Antibody variants against a bacterial KTSC domain

The binder, an antibody Fv, covers a patch of strands and loops on a bacterial KTSC domain-containing protein, a surface mixing charged side chains, aromatic rings and exposed backbone. Every structure and binding effect here is predicted rather than measured.

Target: MPVQQIRGSSAIERVAYNPLSRELSVWFSGRRRYIYSDVPAEIYQSLCEAGSAGRFVNSAVRGRFDCRADPPRRRYPD

Starting design: VH: DVQLQESGPSLVKPSQTLSLTCSVTGDSITNGRSSWIRKFPGNRLEYMGFVNFEGKTEYNPSLKSRISITRDTSKNQYYLDLNSVTTEDTATYYCANRQLKYWGQGTLVTVSA VL: DIVLTQSPATLSVTPGNSVSLSCRASQSIDIFLHWYQQKSHESPRLLIKYAKTLASGIPSRFSGSGSGTDFTLSINSVETEDFGMYFCQQSWNKIRTFGGGTKLEIK

Co-folded model of the target and the binder:
């Protein structure tokens, strides 16, 4: 899955899109990965061309596609 | 592979609380929105609300004061509570997930004295 | 709230002929319009997602078009299994809404 580093946005570090599964992964700064399901390729393309990836995700992605997150990190006490 | 199944009473008296369970197999309820939809006599569909992957809820404004959607991730189930029902709440109730791709078979709930 | 208006309410067709069903949104919803089929005693079945994309397992005689406010579901060469109710549904808002439906029946 190709990963694209995002510049000019303090909220999003990187995005990746799998065109076969239509899953859009978004890594928010200091947070776990969020995976948006069944995202049309044209939405991903618009995200890559956006002046602000954070604003684009908030206005065009959130609430319109199912989302899941990676599981929380497990802590293994001694 | 993904299956949803509604369960609960088929007859509820006016002013009582309608409570339904959606049991999900083949998919985790933490993978997206878990929704409730109802179909009235006459084929009108109404989206009632959802609980999302983080456990946050949003409700149709028409039901906001009467509806509660909750979940139990350990059982992979989510629930509908609709308070103070009237005969106008008689409908077939569906649970659905994955952007309304997968639906339960529906359960008819009749509200009658 | 976004109102979806479907027309016609009922569409009578002879098997083998083609039809188009209309869904009009009260405001622009871009591509966030989906089509469902519901036969008697069954749950809704997703046909078309995001205005134009055929859902998995749906026959290619179904197609969708439109964006913004005007959307069309087309069925090329209607088969007897296609009769039933058809609904459009918007995902522009967090709280989804459905159209009032078009009943496709045998002529």
């Amino acid at each position: 899955m190709p990963v694209q580093q995002i510049r000019g946005s303090s909220a999003i570090e990187r995005v990746a899109y799998n065109p076969l599964s239509r899953e859009l992964s978004v890594w928010f700064s200091g947070r776990r990965r969020y995976i948006y399901s069944d995202v049309p390729a044209e939405i991903y393309q618009s995200l890559c061309e956006a002046g602000s990836a954070g604003r684009f995700v908030n206005s065009a992605v959130r609430g319109r596609f199912d989302c899941r997150a990676d599981p929380p990190r497990r802590r293994y006490p001694d | 592979d993904v299956q949803l199944q509604e369960s609960g009473p088929s007859l509820v008296k006016p002013s009582q609380t309608l409570s339904l369970t959606c049991s999900v197999t083949g998919d985790s309820i933490t993978n997206g929105r878990s929704s409730w939809i109802r179909k009235f006599p006459g084929n009108r569909l109404e989206y009632m609300g959802f609980v999302n992957f983080e456990g946050k809820t949003e409700y149709n404004p028409s039901l906001k004061s009467r509806i509660s959607i909750t979940r139990d991730t350990s059982k992979n189930q989510y629930y509908l509570d609709l308070n103070s029902v009237t005969t106008e709440d008689t409908a077939t109730y569906y649970c659905a997930n994955r952007q309304l791709k997968y639906w339960g078979q529906g359960t008819l709930v009749t509200v009658s004295a | 709230d976004i109102v979806l208006t479907q027309s016609p309410a009922t569409l009578s067709v002879t098997p083998g002929n083609s039809v188009s069903l209309s869904c009009r949104a009260s405001q622009s919803i871009d591509i966030f319009l989906h089509w469902y089929q519901q036969k008697s005693h069954e749950s809704p079945r997703l046909l078309i997602k995001y205005a134009k994309t055929l859902a998995s397992g749906i026959p290619s005689r179904f197609s969708g078009s439109g964006s913004g406010t005007d959307f069309t579901l087309s069925i090329n060469s209607v088969e007897t299994e296609d009769f039933g109710m058809y609904f459009c549904q918007q995902s522009w808002n967090k709280i989804r809404t459905f159209g009032g439906g078009t009943k496709l029946e045998i002529k």

Binder residues are marked heavy or light and numbered sequentially along each chain; unmarked residues are the target's. Each variant is made from, and compared with, the incumbent, the best design so far.

1. Does aspartate in place of heavy Arg98, which grazes Asp66, lose or gain affinity? It is predicted to lose a great deal, and no reliable pose emerges. A negative charge probably sits badly beside Asp66.

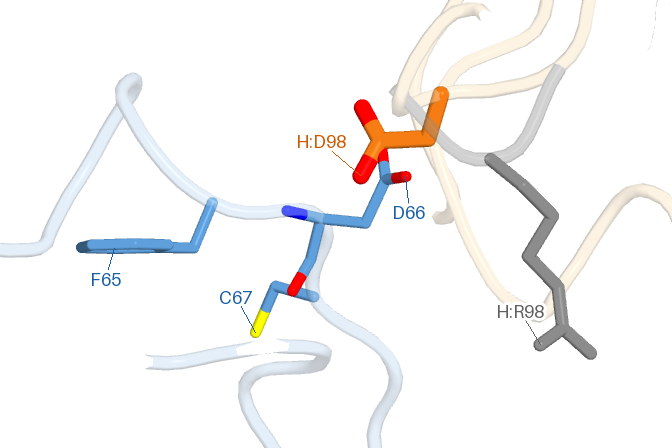
Aspartate (orange) in place of heavy Arg98 (gray), overlaid on the incumbent's pose near target Phe65, Asp66 and Cys67 (blue). These views use one predicted model apiece and draw its polar contacts as dashes; some don't hold up in repeat predictions, and the text doesn't count them.

2. Would you expect aspartate in place of heavy Gly32, which lightly touches Asp66 and Cys67, to help engagement? No, it should hinder it severely, leaving the pose uncertain. Glycine has no side chain, so aspartate may bring both crowding and repulsion from Asp66.

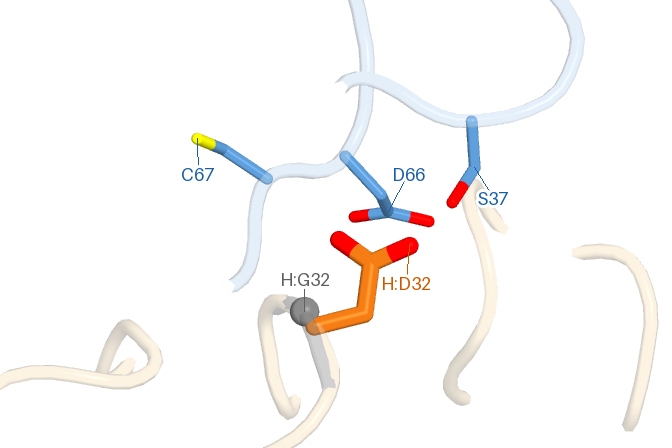
Aspartate in place of heavy Gly32, overlaid near Asp66 and Cys67.

3. Heavy Thr30 brushes Cys67 and Arg68, while light Phe32 rests on Arg64 and Phe65. What follows from proline and leucine in their respective places? Probably weaker engagement, without a dependable pose. Proline could distort the loop, but the two effects cannot be separated.

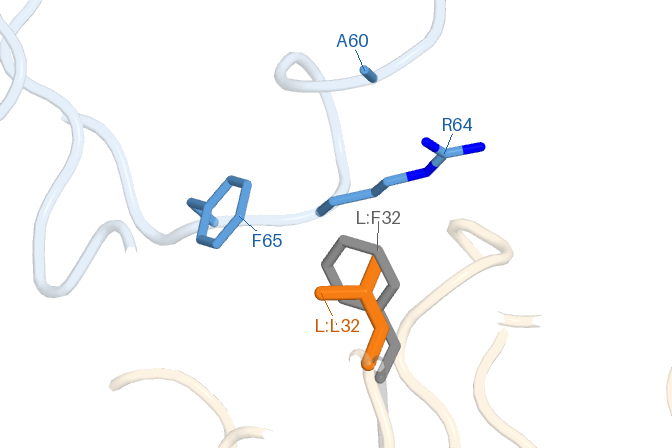
Leucine in place of light Phe32, near Arg64 and Phe65.

4. Light Tyr50 hydrogen-bonds to the Asp38 backbone and lies against Pro40 and Phe65. Does lysine in its place make the binder stick better? No, predicted binding is far worse, with no settled pose. A flexible, charged chain is likely a poor substitute for a ring on this nonpolar patch.

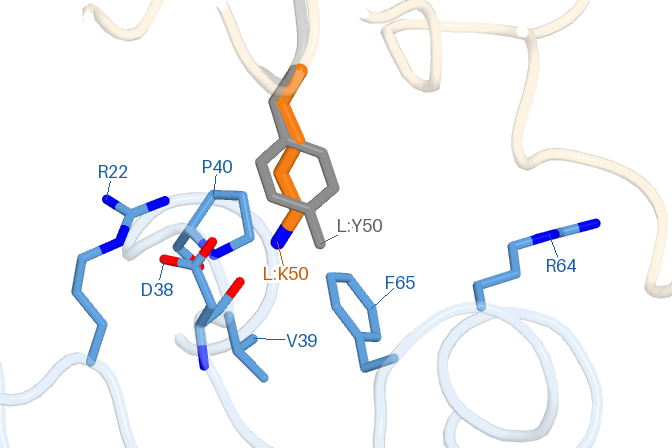
Lysine in place of light Tyr50, overlaid near Asp38, Pro40 and Phe65.

5. Heavy Arg33 hydrogen-bonds to Gly63 and Asp66, heavy Arg98 grazes Asp66, light Ile31 meets Pro40, and light Phe32 meets Arg64 and Phe65. Would leucine, aspartate, threonine and isoleucine in their respective places compromise the hold? Yes, badly, and the prediction finds no trustworthy pose. Heavy Asp98 is already damaging alone, so this says little about the others.

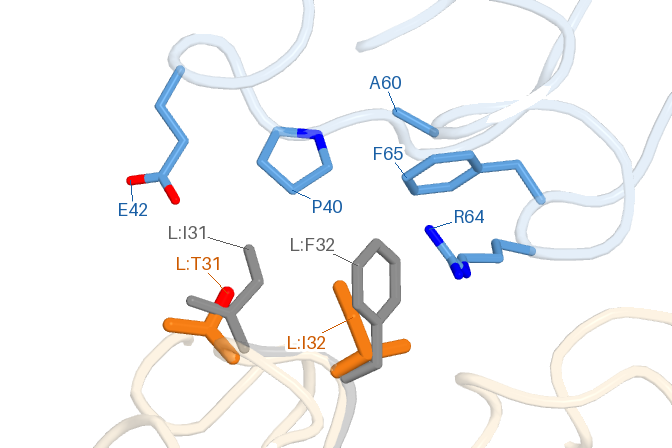
Threonine and isoleucine in place of light Ile31 and Phe32, overlaid near Pro40, Arg64 and Phe65.

6. With lysine in place of heavy Phe53, which lies against Tyr34, Cys67 and Arg68, would the binder lose grip? Yes, its predicted grip loosens greatly and its placement becomes uncertain. Lysine presumably gives up ring packing while bringing positive charge toward Arg68.

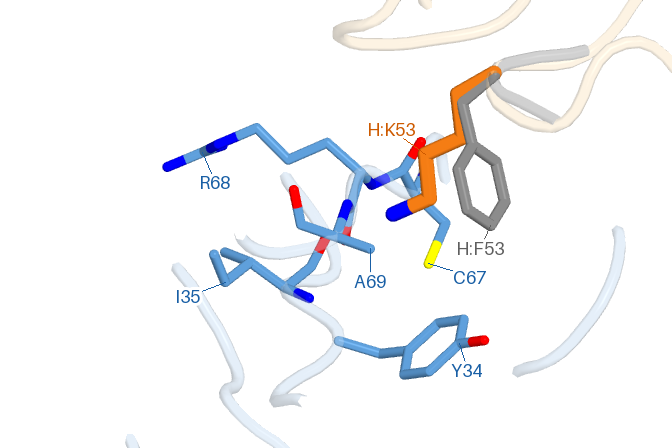
Lysine in place of heavy Phe53, overlaid near Tyr34, Cys67 and Arg68.

7. Does affinity rise or fall with tyrosine in place of that same heavy Phe53 and tryptophan in place of light Arg96, which hydrogen-bonds to the Gly63 backbone? Neither, to any clear degree, in the prediction. The tyrosine keeps only Cys67, the tryptophan finds no steady partner, and heavy Gln99 loses its Phe65 packing and Asp66 bond. The contacts do not explain why these losses are tolerated.

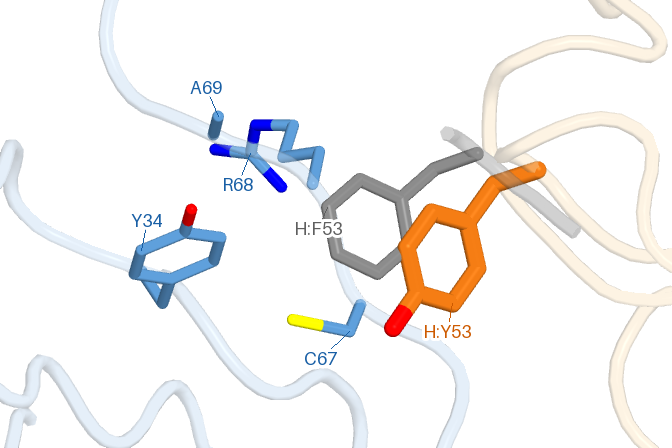
Tyrosine in place of heavy Phe53, near Tyr34, Cys67 and Arg68.

8. Would you expect aspartate in place of heavy Thr30, at the fringe of Cys67 and Arg68, to help? No, predicted engagement seems unaffected. The aspartate only skims Arg68 and Arg73, probably too loosely for the opposite charges to matter, while heavy Arg33 adds packing on Gly63.

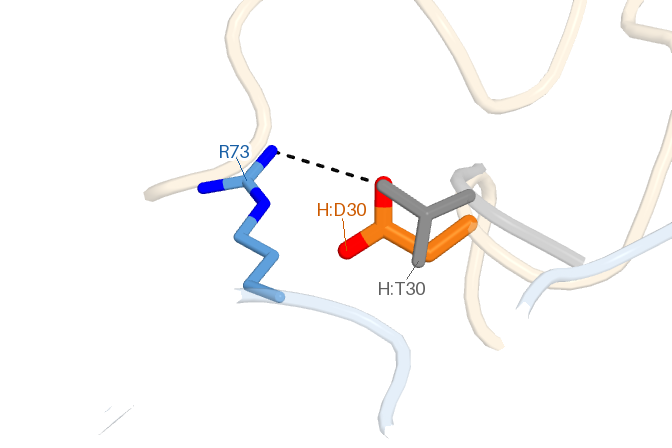
Aspartate in place of heavy Thr30, near Arg73.

9. Predict the consequence of valine in place of both light Tyr50, which contacts Asp38, Pro40 and Phe65, and light Arg96, which bonds to Gly63. Probably much weaker engagement, with no credible pose. Valine may be too small to cover Pro40 and Phe65, though either replacement could contribute.

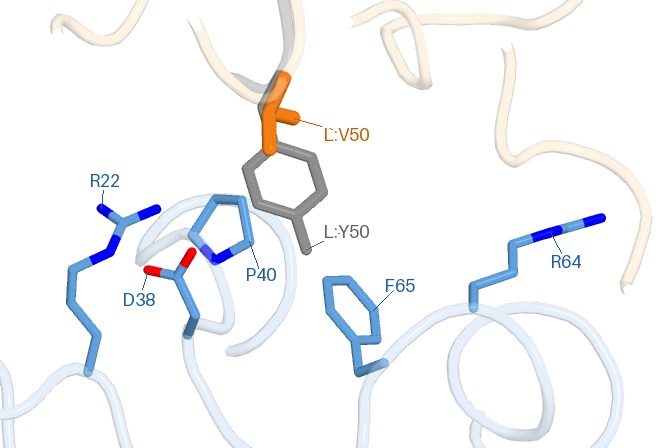
Valine in place of light Tyr50, overlaid near Asp38, Pro40 and Phe65.

10. Consider tyrosine in place of heavy Phe53 (against Tyr34, Cys67 and Arg68) and light Lys49 (salt-bridged to Asp38), with lysine in place of light Tyr50 (against Pro40 and Phe65) and light Ser91 (grazing Arg64). Does the binder stick better? No, modelled binding is much worse and the pose unresolved. Light Lys50, harmful alone, could be explanation enough.

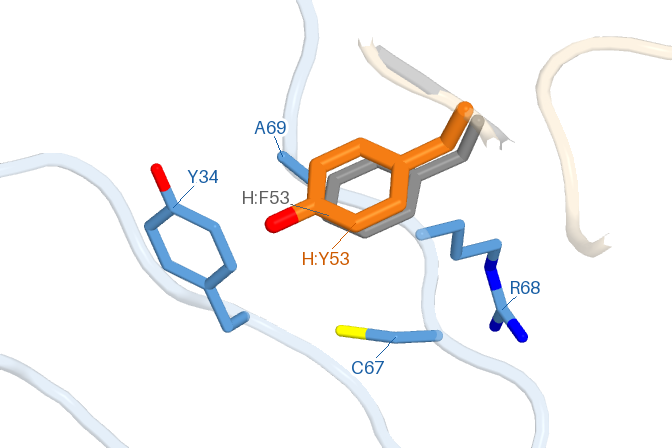
Tyrosine in place of heavy Phe53, overlaid near Tyr34, Cys67 and Arg68.

11. Heavy Arg33 hydrogen-bonds to the Gly63 backbone and, through its own backbone, to Asp66. Would leucine in its place compromise the hold? Unlikely; the hold would probably tighten, and this variant becomes the incumbent. The Gly63 bond goes, but the Asp66 bond stays. Heavy Gly32 gains a backbone-to-backbone bond with Cys67, heavy Glu54 a salt bridge with Arg62, and light Lys94 contact with Gly63. A shorter, neutral side chain may let the surrounding loops settle closer.

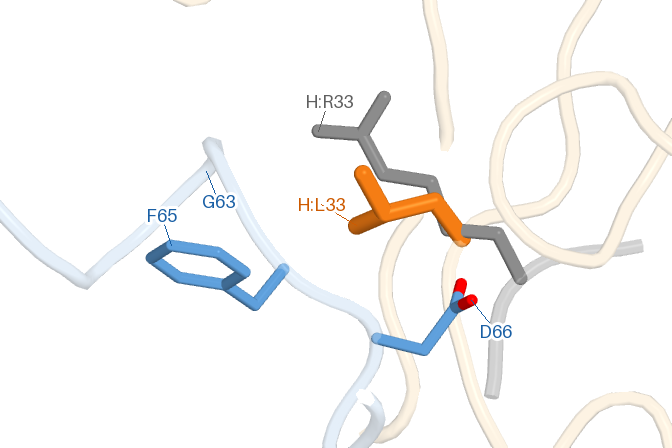
Leucine in place of heavy Arg33, near Gly63, Phe65 and Asp66.

12. Heavy Gln99 bonds to the Arg64 backbone and Asp66 and leans on Phe65; light Ile31 touches Pro40 and Glu42. With glutamate and methionine in their respective places, would the binder lose grip? Yes, its grip is expected to loosen. Methionine keeps both contacts, but glutamate retains only its backbone bond to Asp66, whose like charge probably repels it. The heavy Glu54 salt bridge and a bond from light Arg96 to Arg64 also vanish.

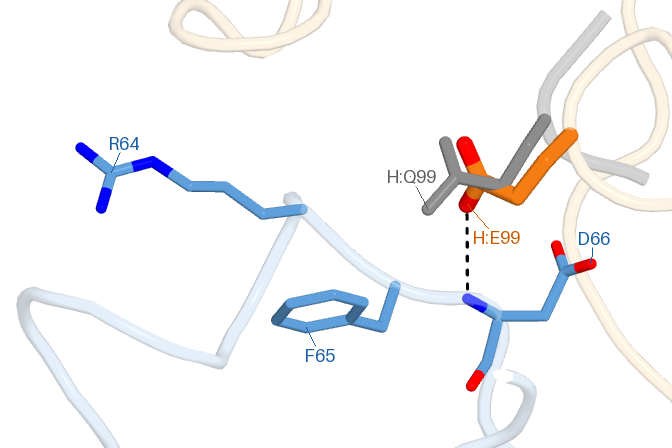
Glutamate in place of heavy Gln99, near Arg64, Phe65 and Asp66.

13. Heavy Asn31 skims Asp66 through Arg68, heavy Glu54 engages Tyr34 and Arg62, heavy Gln99 holds Arg64 through Asp66, and light Arg96 bonds to Gly63 and Arg64. Do arginine, serine, glutamate and phenylalanine in their respective places lose or gain affinity? They lose predicted affinity. The pose shifts, leaving all four with faint contact at most. Heavy Asn52 and Phe53 find new contacts around Gly63, which apparently cannot offset the lost bonds, including those of heavy Gly32 and Leu33.

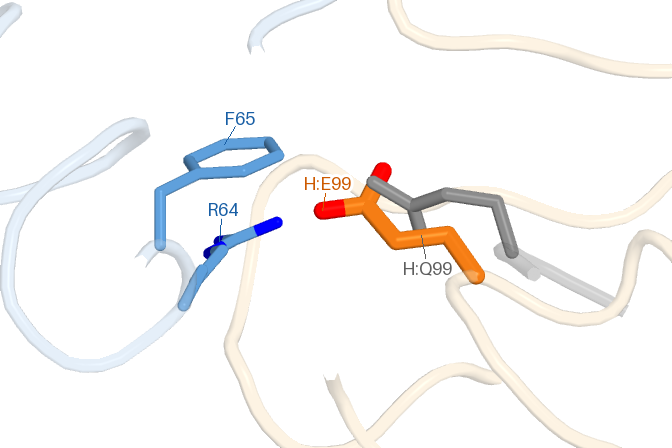
Glutamate in place of heavy Gln99, with the old binder overlaid on the new pose near Arg64 and Phe65.

14. Would you expect help from tyrosine in place of heavy Phe53, now also touching Ala69, and aspartate in place of light Ser91, which grazes Arg64? No, they should hinder engagement greatly, and no convincing pose remains. Since variant 7 tolerates the tyrosine, suspicion falls on the aspartate, though it is never tested alone.

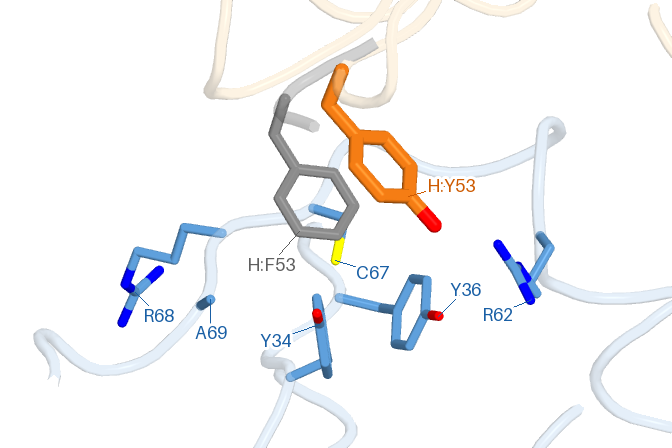
Tyrosine in place of heavy Phe53, near Tyr34, Cys67, Arg68 and Ala69.

15. Predict the consequence of aspartate in place of heavy Glu54, partner of Tyr34 and Arg62, and asparagine in place of heavy Gln99, partner of Arg64, Phe65 and Asp66. Probably much stronger engagement, making this the incumbent. Aspartate keeps the Arg62 salt bridge and asparagine both hydrogen bonds. Their Tyr34 and Phe65 contacts go, while heavy Leu33 gains packing on Gly63. Shorter side chains may make the same bonds with less freedom to lose, but neither earns the credit alone.

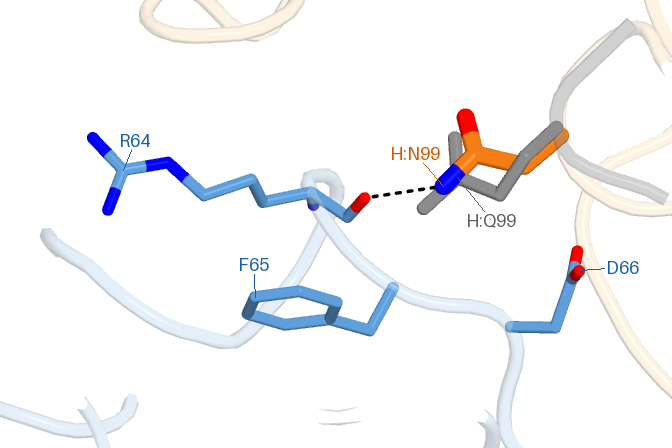
Asparagine in place of heavy Gln99, near Arg64, Phe65 and Asp66.

16. Take lysine in place of heavy Asn31 (skimming Asp66 through Arg68), asparagine in place of light Tyr50 (on Asp38, Pro40 and Phe65), and tyrosine in place of both heavy Phe53 (on Tyr34, Cys67 and Arg68) and light Arg96 (bonded to Gly63 and Arg64). Does binding improve? No, computed binding is far worse, with the pose in doubt. Losing the ring at light 50 is again a plausible cause.

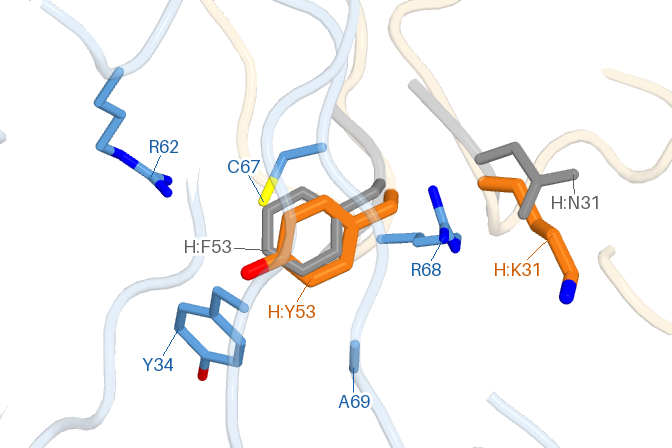
Lysine and tyrosine in place of heavy Asn31 and Phe53, overlaid near Tyr34, Cys67 and Arg68.

17. Consider phenylalanine in place of light Ile31 (on Pro40) and light Tyr50 (on Asp38, Pro40 and Phe65), leucine in place of light Phe32 (on Ile43, Arg64 and Phe65), and threonine in place of light Lys94 (on Gly63). Would they compromise the hold? Unlikely; the predicted hold tightens, and all four pass into the incumbent. Light Phe31 spreads over Pro40, Glu42 and Ile43, while light Leu32 keeps only Arg64. Light Phe50 retains its packing without the Asp38 bond, and light Thr94 still meets Gly63. Broader coverage around Pro40 may be what the group contributes.

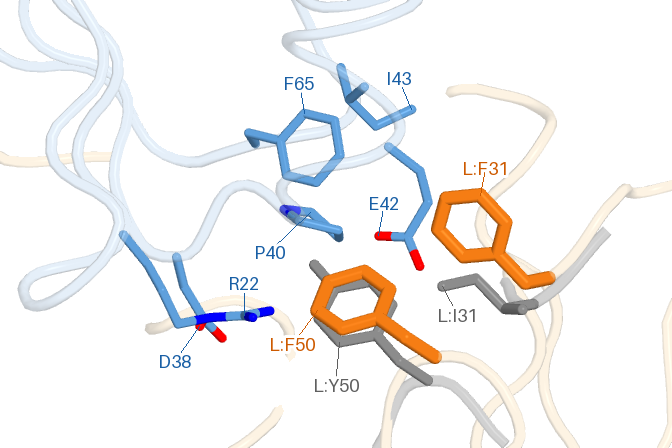
Phenylalanine in place of light Ile31 and Tyr50, near Pro40, Glu42, Ile43 and Phe65.

18. With tyrosine in place of both light Phe50, on Pro40 and Phe65, and light Thr94, on Gly63, would the binder lose grip? Yes, its modelled grip loosens. The tyrosines add hydrogen bonds to the Asp38 and Asn58 backbones, respectively. However, heavy Thr30 leaves Tyr76, heavy Arg71 loses its bond to Pro77, and heavy Lys56 approaches the like-charged Arg62. These distant changes may outweigh the new bonds.

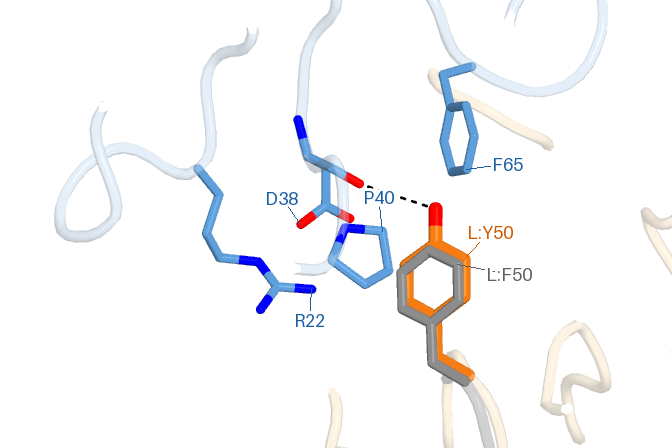
Tyrosine in place of light Phe50, near Asp38, Pro40 and Phe65.

Variant 17 is the best overall, with a confidently modelled interface and far better predicted binding than the start. It carries heavy Leu33, Asp54 and Asn99, and light Phe31, Leu32, Phe50 and Thr94.

Final design: VH: DVQLQESGPSLVKPSQTLSLTCSVTGDSITNGLSSWIRKFPGNRLEYMGFVNFDGKTEYNPSLKSRISITRDTSKNQYYLDLNSVTTEDTATYYCANRNLKYWGQGTLVTVSA VL: DIVLTQSPATLSVTPGNSVSLSCRASQSIDFLLHWYQQKSHESPRLLIKFAKTLASGIPSRFSGSGSGTDFTLSINSVETEDFGMYFCQQSWNTIRTFGGGTKLEIK

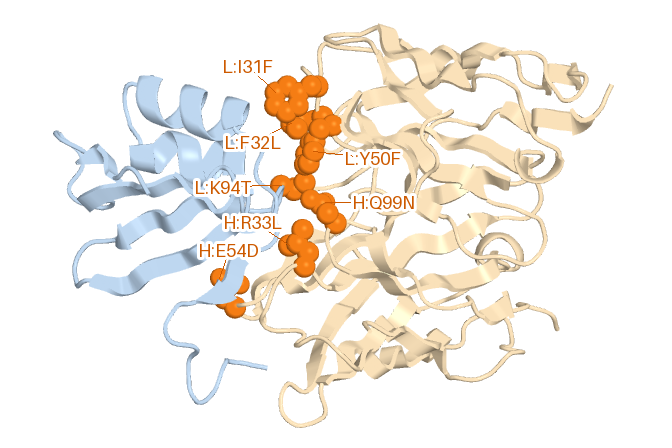
The final complex, with the target pale blue, the binder pale orange and side chains differing from the start as orange spheres.

The predictions favor a binder that grips the stretch from Gly63 to Cys67 through hydrogen bonds, mostly involving backbone, from heavy Gly32, Leu33 and Asn99 and light Trp92 and Arg96. Heavy 32 appears to need a tiny residue, heavy 33 prefers leucine to arginine, and heavy 99 suits a short, neutral amide.

Aromatic rings are favored on either side: heavy 53 against Tyr34, Cys67 and Arg68, and light 50 against Pro40 and Phe65, joined in the best design by light Phe31. Heavy Asp54 and light Lys49 supply opposite charges for Arg62 and Asp38, while heavy Thr30, Arg71 and Thr73 hold the target's tail from Tyr76 to Asp78.

The predictions disfavor acidic side chains near Asp66 (heavy 32, 98 and 99) and the loss of the ring at heavy 53 or light 50. Charges at light 91 are also suspect, although they are tried only alongside other replacements.